User: The target is the biotinyl-binding domain of rat mitochondrial methylcrotonoyl-CoA carboxylase subunit alpha.

Target sequence: SIEVGIPVPKYLSPVSAEGTQGGTIAPMTGTIEKVFVKAGDRVKAGDALMVMIAMKMEHTIKAPKDGRIKKVFFSEGAQANRHAPLVEFE

Starting minibinder: SYYYEYYEYYKQNPRERRVYFFIEDIKNEIFNILDDFFYDLYMRAKRRGFSREFLEFIMEMYMRVQDIVLDILYSILDYLVYLVDRLLQ

Co-folded model of the target and the binder:
Amino acid sequence: SIEVGIPVPKYLSPVSAEGTQGGTIAPMTGTIEKVFVKAGDRVKAGDALMVMIAMKMEHTIKAPKDGRIKKVFFSEGAQANRHAPLVEFE
Amino acid sequence: SYYYEYYEYYKQNPRERRVYFFIEDIKNEIFNILDDFFYDLYMRAKRRGFSREFLEFIMEMYMRVQDIVLDILYSILDYLVYLVDRLLQ
């Protein structure tokens, strides 16, 4: 699996995530414990996309909107830094 | 996408790659400490019956501290990579 470090810092502000990139970002630095979706899946707002461990607790990452998954950036076991993109919608 | 490309971006220059891994090691050590500290604080507050709003405040502080640490470490990384690039010129 590929361990992914922080993407380009400062450019991944959460201020406009859904508007331009149409995705979900990591709220915290942590390890991806489980991934429930893959490219091509349709999801509805509120559907669980993945679970990450941060601060020794599980954090469920949910879909912010209805849509089809274009890309999932992390696999189970990978570490994602805060603000890293997790999922991109079509 | 840039995130998985950090490793790929730096692997072409061994000195830059070494700087990258050095920073990543420091980040991991710092976050292990932060996770332990904030988890203990959160659980102590929860056991003492502190409000949901206070527990959320602890979580927000954790996230803000992560922002600070990441900003500092990746600014240092950028600077050290710049120095390595100058030395190779």

All structures and binding effects discussed here are computed, not measured.

What happens with Tyr4Trp and Glu29Arg in the binder?

Advisor: Predicted binding is about the same, so the starting design remains the parent sequence. In helix 1, Tyr4 rests against target Ile2, whereas the larger tryptophan meets target Phe74 in a shifted pose. Binder position 29, in helix 2, has no lasting contact either way.

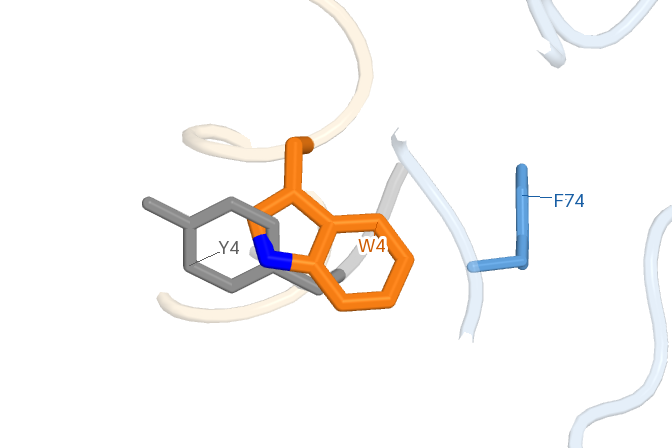
Tyr4Trp beside target Phe74, with the old side chain gray, the new one orange and the target blue. Throughout, dashed lines are the polar contacts of just the one model drawn; only those that persist from model to model count as bonds in the text.

User: What about Arg52Ser and Met59Phe, both in helix 3?

Advisor: This mutant comes out slightly behind in the prediction and is dropped. Phenylalanine keeps the methionine's contacts with target Met28, Met55 and His59 and adds Met57, but the binder moves and its Met63 backbone loses a hydrogen bond to target Arg82. A rigid ring may fit less easily than a flexible chain. Position 52 stays off the interface.

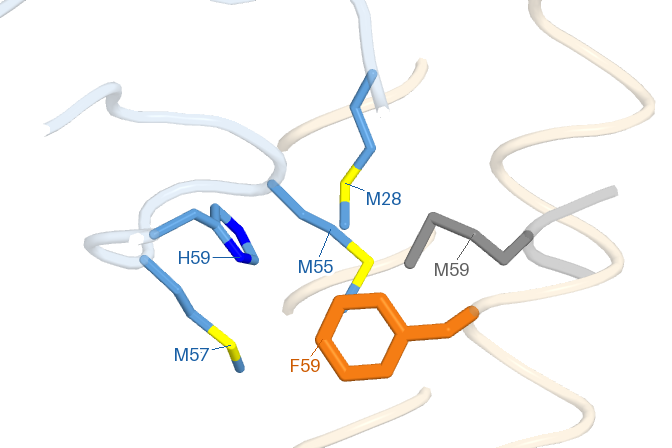
Met59Phe among target Met28, Met55, Met57 and His59.

User: And Tyr4Trp paired with Phe31Met?

Advisor: The pair is expected to help, and it becomes the parent sequence. Trp4 leaves target Ile2 for Phe73, Ala84 and Pro85, a nonpolar patch suited to a broad ring. In helix 2, Met31 touches target Thr29 as phenylalanine does, and the new pose brings binder Leu70 against target Asn81. Tryptophan brings no gain alongside Glu29Arg, so it cannot take the credit alone.

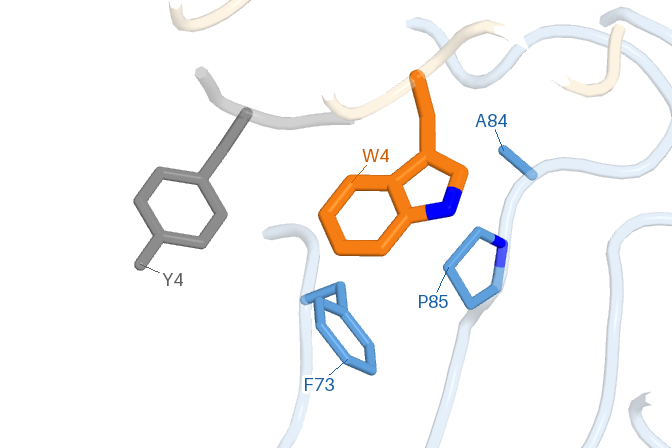
Tyr4Trp with target Phe73, Ala84 and Pro85.

User: How do Ser1Asp and Met31Gln fare?

Advisor: They come out level in the prediction and are not kept. At the binder's tip, Ser1 only grazes target His83 and Ala84, while Asp1 forms a backbone-to-backbone hydrogen bond with His83. Gln31 still lies against target Thr29, suggesting that this spot accepts a polar chain too.

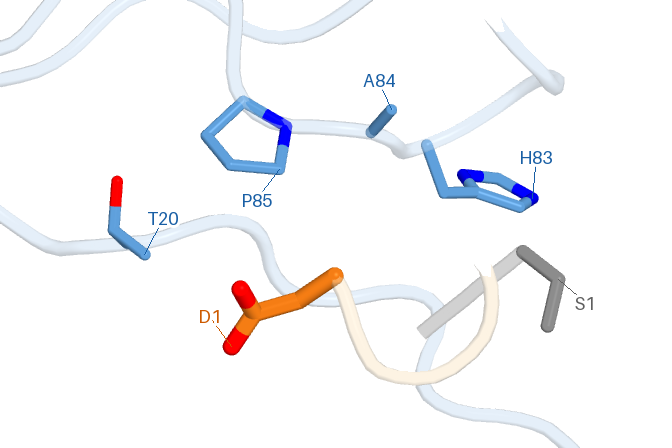
Ser1Asp near target His83, Ala84 and Pro85.

User: What do Gln66Glu and Asp85Glu do in helix 3?

Advisor: They are predicted to weaken binding greatly, so the parent sequence stands. Glu66 retains glutamine's hydrogen bond to the target's Thr29 backbone, adds another to Thr29 and reaches Arg82. However, binder Lys27, Met31 and Met59 lose contacts with target Gln79, Thr29 and His59, respectively. Burying a charge may cost more than the new bond repays, though the swap at 85, off the interface, is not tested separately.

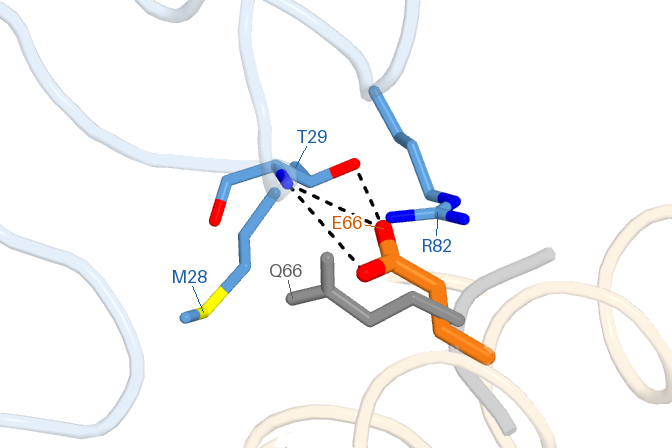
Gln66Glu with target Met28, Thr29 and Arg82.

User: What about Glu16Trp with Asp67Tyr?

Advisor: This mutant falls far behind in the prediction and is discarded. In helix 3, Asp67 makes a salt bridge with target Arg82 and a hydrogen bond to His83, while Glu16 in helix 2 has no steady partner. The mutant cannot be placed reliably, so its contacts are unknown, but losing that charge pair is a plausible cause.

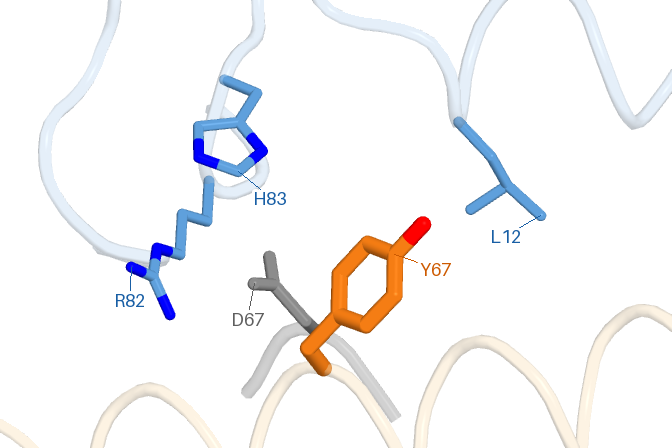
Asp67Tyr with target Leu12, Arg82 and His83.

User: And Tyr2Leu with Met59Gly?

Advisor: These swaps are expected to hurt badly, and neither is kept. Glycine has no side chain to replace methionine's contacts with target Met28, Met55 and His59, probably leaving a gap. In the binder's opening loop, Leu2 keeps target Val15 and trades Ser16 for Lys10 and Ser13 as the pose moves, which may also matter.

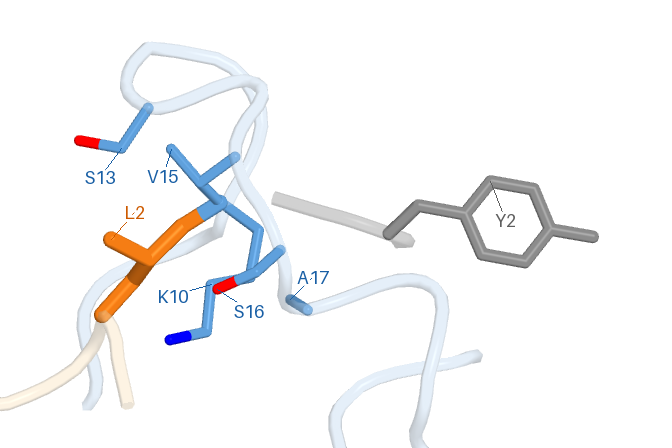
Tyr2Leu near target Lys10, Ser13, Val15 and Ser16.

User: What if Ser1Asp accompanies the reversal Trp4Tyr?

Advisor: Predicted binding hardly changes, and the parent sequence keeps Ser1 and Trp4. Asp1 finds a salt bridge with target Lys71, while Tyr4 leaves the target's Phe73, Ala84 and Pro85 patch and merely brushes Lys71. Binder Tyr2 picks up target Pro9 and Pro85, so rearrangement at this end may compensate.

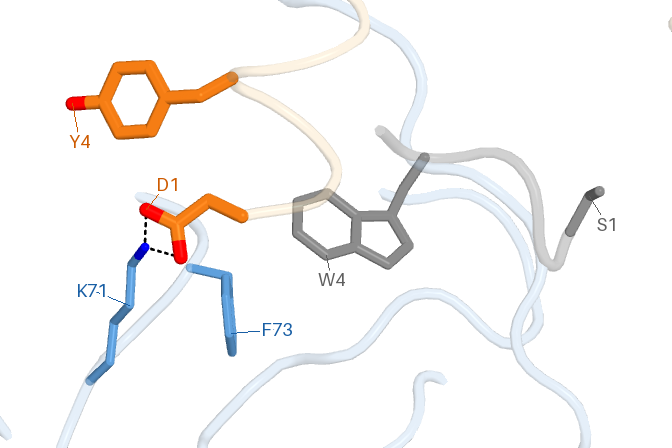
Ser1Asp and Trp4Tyr with target Lys71 and Phe73.

User: How about Tyr39Glu and Val81Trp?

Advisor: They are predicted to weaken binding and are set aside. In helix 2, Glu39 keeps tyrosine's contacts with target Met55 and Lys56 but loses Met57. In helix 3, Trp81 newly reaches target Pro7, while binder Leu70 leaves target Asn81. Either the added bulk or another acid near binder Asp35 and Asp36 could be responsible.

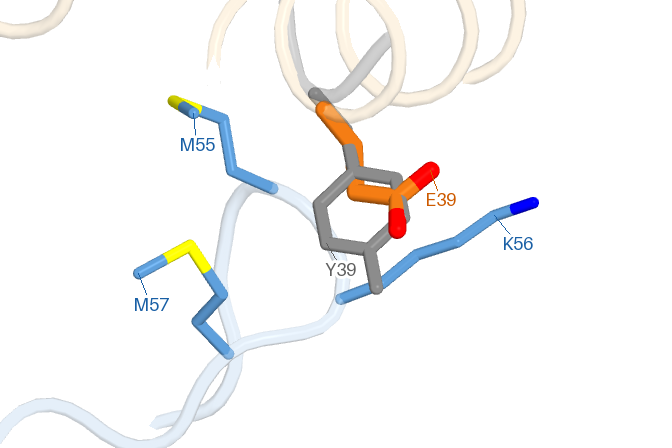
Tyr39Glu beside target Met55, Lys56 and Met57.

User: And Tyr39Gly with Met63Leu?

Advisor: This mutant comes out slightly ahead in the prediction and becomes the parent sequence. Gly39 only skims target Met55, so the tyrosine's contacts appear dispensable. In helix 3, Leu63 sits against target Met28 and Arg82, as methionine does. Leucine may fit a little better, but the contacts don't explain the gain: binder Tyr62 even loses its hydrogen bond to the target's Met55 backbone.

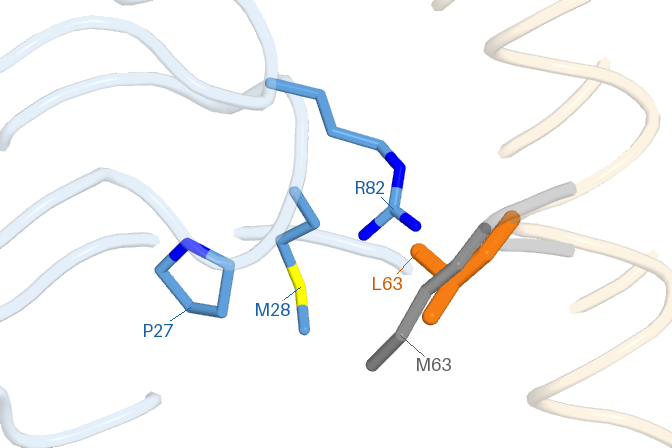
Met63Leu with target Pro27, Met28 and Arg82.

User: What follows from Asp35Val and Tyr62Ile?

Advisor: They are expected to hurt severely and are rejected. In the parent sequence, Asp35 in helix 2 and Tyr62 in helix 3 both touch target Met55, and Asp35 hydrogen-bonds to its backbone. No trustworthy pose emerges for the mutant. Valine's side chain cannot make that bond, and both replacements branch close to the backbone, which may spoil the fit around Met55.

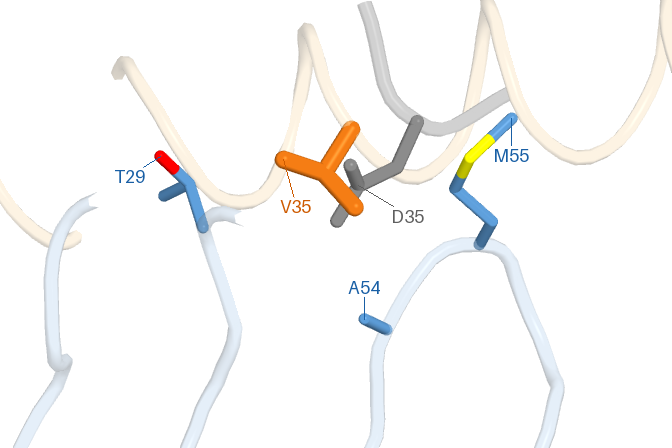
Asp35Val with target Thr29, Ala54 and Met55.

User: What about Lys27Arg and Arg86Gln?

Advisor: The prediction is essentially a tie, leaving the parent sequence unchanged. In helix 2, Arg27 preserves lysine's hydrogen bonds to target Gln79 and Asn81, consistent with one long, positive donor standing in for another. Position 86, near the end of helix 3, engages the target in neither form.

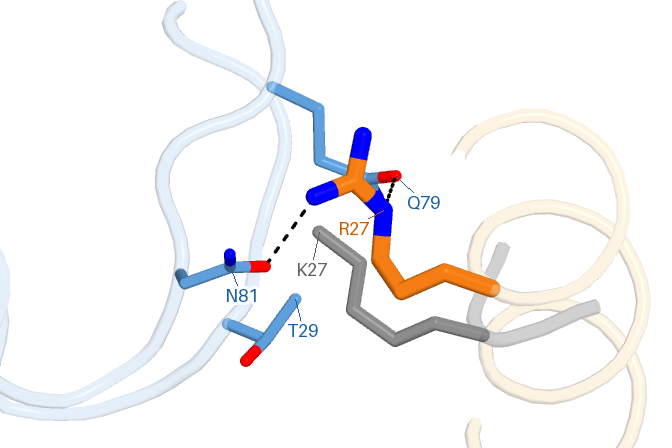
Lys27Arg near target Thr29, Gln79 and Asn81.

User: And Ser1Tyr with Tyr3Met?

Advisor: They are expected to make little difference and are not adopted. Tyr1 leans on target Glu18, where serine only grazes Ser16. In helix 1, Met3 keeps target Ala84 and adds Phe74, while binder Lys27 loses its bond to target Gln79. Extra contacts at this end seem to buy little.

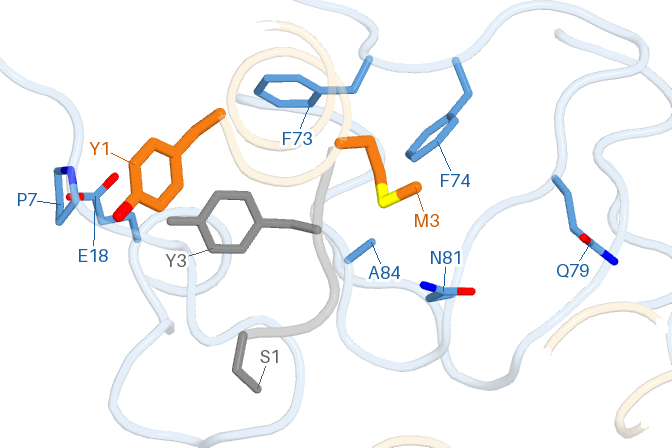
Tyr3Met and Ser1Tyr with target residues including Glu18, Phe74 and Ala84.

User: How do Leu70Phe and Leu83Ile fare in helix 3?

Advisor: They come out far behind in the prediction, so both leucines stay. Leu70 lightly touches target Thr29, Asn81 and Arg82, and phenylalanine presses more fully on the latter two. The binder shifts, losing hydrogen bonds from Gln66 to the target's Thr29 backbone and from Lys27 to target Gln79. The ring may act as a wedge, although an indirect effect of binder Ile83, off the interface, remains possible.

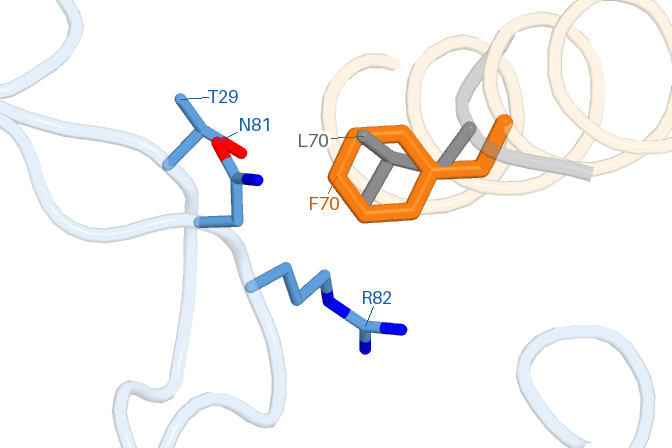
Leu70Phe with target Thr29, Asn81 and Arg82.

User: What about Tyr9Glu and Asn32Arg?

Advisor: Together they are predicted to strengthen binding, and this mutant becomes the parent sequence. Tyr9 in helix 1 just brushes target Lys10, and Glu9 has no steady contact. Neither does position 32 in helix 2, before or after. The pose changes, but direct contacts don't account for the improvement.

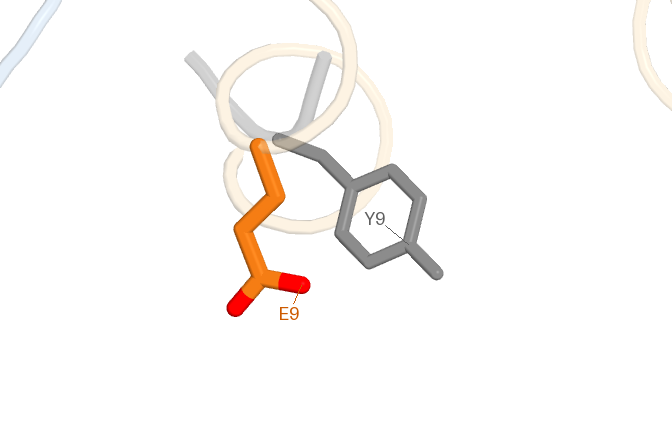
Tyr9Glu, with no target residue near enough to draw.

User: And Gln12Leu with Met59Val?

Advisor: Predicted binding holds about steady, and neither swap is carried forward. Val59 keeps methionine's contact with target Met55 and adds Tyr11, though binder Phe38 slips off Met55. A smaller nonpolar side chain apparently suffices here. Binder position 12, in helix 1, stays clear of the target.

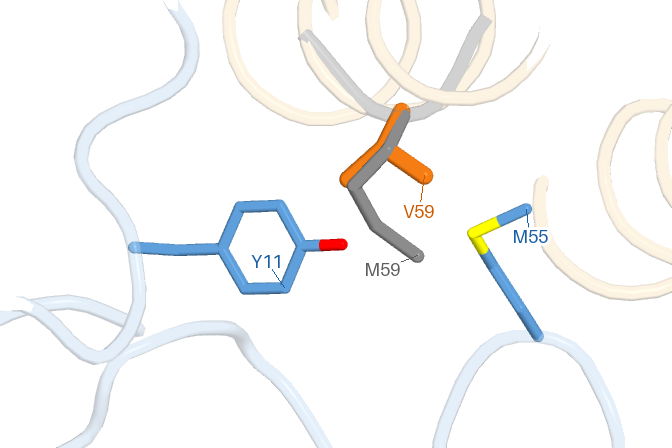
Met59Val with target Tyr11 and Met55.

User: What do Gln12Arg and Arg52Glu do?

Advisor: They are expected neither to help nor to hurt, so the parent sequence stays. Neither position has a lasting target contact before or after, which may be why the charge changes are tolerated.

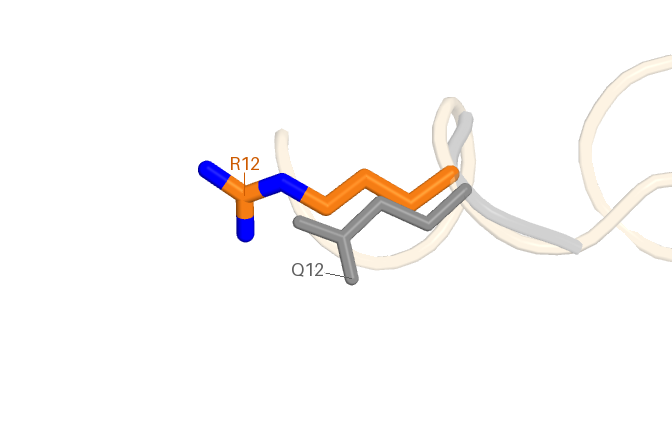
Gln12Arg, with no target residue within drawing range.

User: How about Gln66Leu and Tyr74Ser in helix 3?

Advisor: The pair is predicted to weaken binding sharply and is dropped. In the parent sequence, Gln66 hydrogen-bonds to the target's Thr29 backbone and Tyr74 to target Asn81. The mutant's placement is too uncertain to read, but leucine lacks a polar group and serine is much shorter than tyrosine, so both bonds are probably lost.

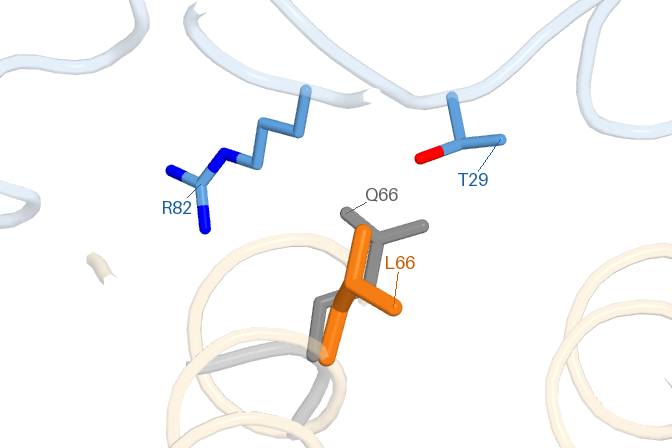
Gln66Leu with target Thr29 and Arg82.

User: And Tyr3Leu with Lys27Gln?

Advisor: This mutant comes out behind in the prediction and is not kept. Leu3 moves from target Pro9 to Tyr11 and Leu12. Gln27 still hydrogen-bonds to target Asn81 but no longer lies against it, and binder Asp35 loses target Ala54. Since arginine is tolerated at 27, length or positive charge may matter, though the swap at 3 could contribute.

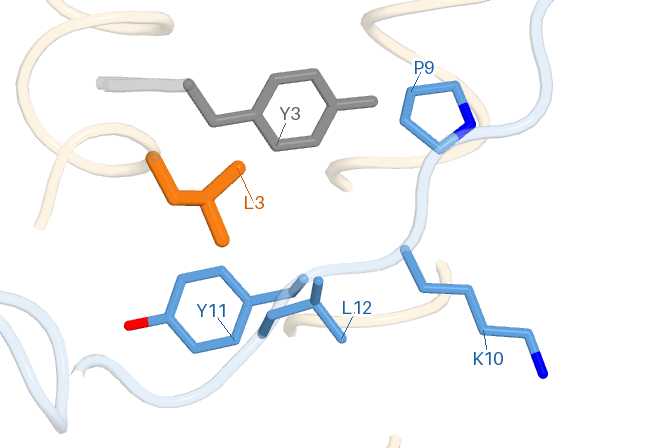
Tyr3Leu near target Pro9, Lys10, Tyr11 and Leu12.

User: Which design is best overall?

Advisor: It is the parent sequence carrying Tyr4Trp, Tyr9Glu, Phe31Met, Asn32Arg, Tyr39Gly and Met63Leu. It comes out far ahead of the start in the prediction, with moderate confidence in its modelled interface.

Final sequence: SYYWEYYEEYKQNPRERRVYFFIEDIKNEIMRILDDFFGDLYMRAKRRGFSREFLEFIMEMYLRVQDIVLDILYSILDYLVYLVDRLLQ

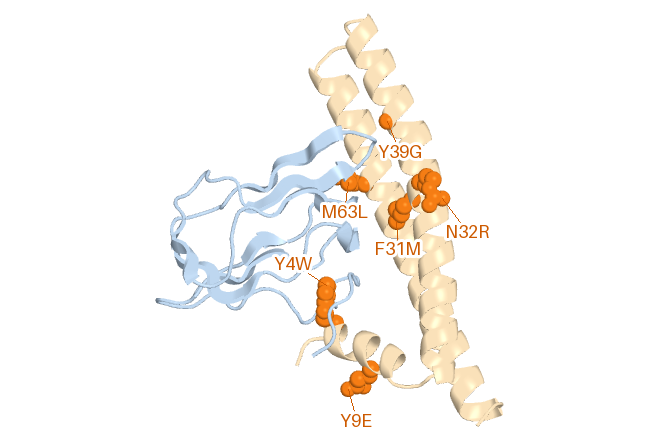
The final complex, with the target pale blue, the binder pale orange and side chains that differ from the start as orange spheres.

User: What does this target want from a binder?

Advisor: The predictions favor helices 2 and 3 covering the target's loops with nonpolar contacts and well-placed polar bonds, though paired swaps leave each residue's role an inference. Binder Phe38, Tyr42, Tyr62 and a methionine or valine at 59 supply the nonpolar surface for target Met55, while Leu63 covers target Met28 and Arg82.

The favored polar groups are aspartates at 35, 36 and 67, facing the target's Met55 backbone, Lys56 and Arg82, respectively; neutral Gln66 for the target's Thr29 backbone; and Tyr74 plus lysine or arginine at 27 for target Asn81. Binder Trp4 rests on target Phe74, Ala84 and Pro85, but that end shifts readily and seems less demanding.

The predictions argue against glycine at 59, a bulky ring at 70, an acid or leucine at 66, and trading the aspartates at 35 and 67 for hydrophobic side chains.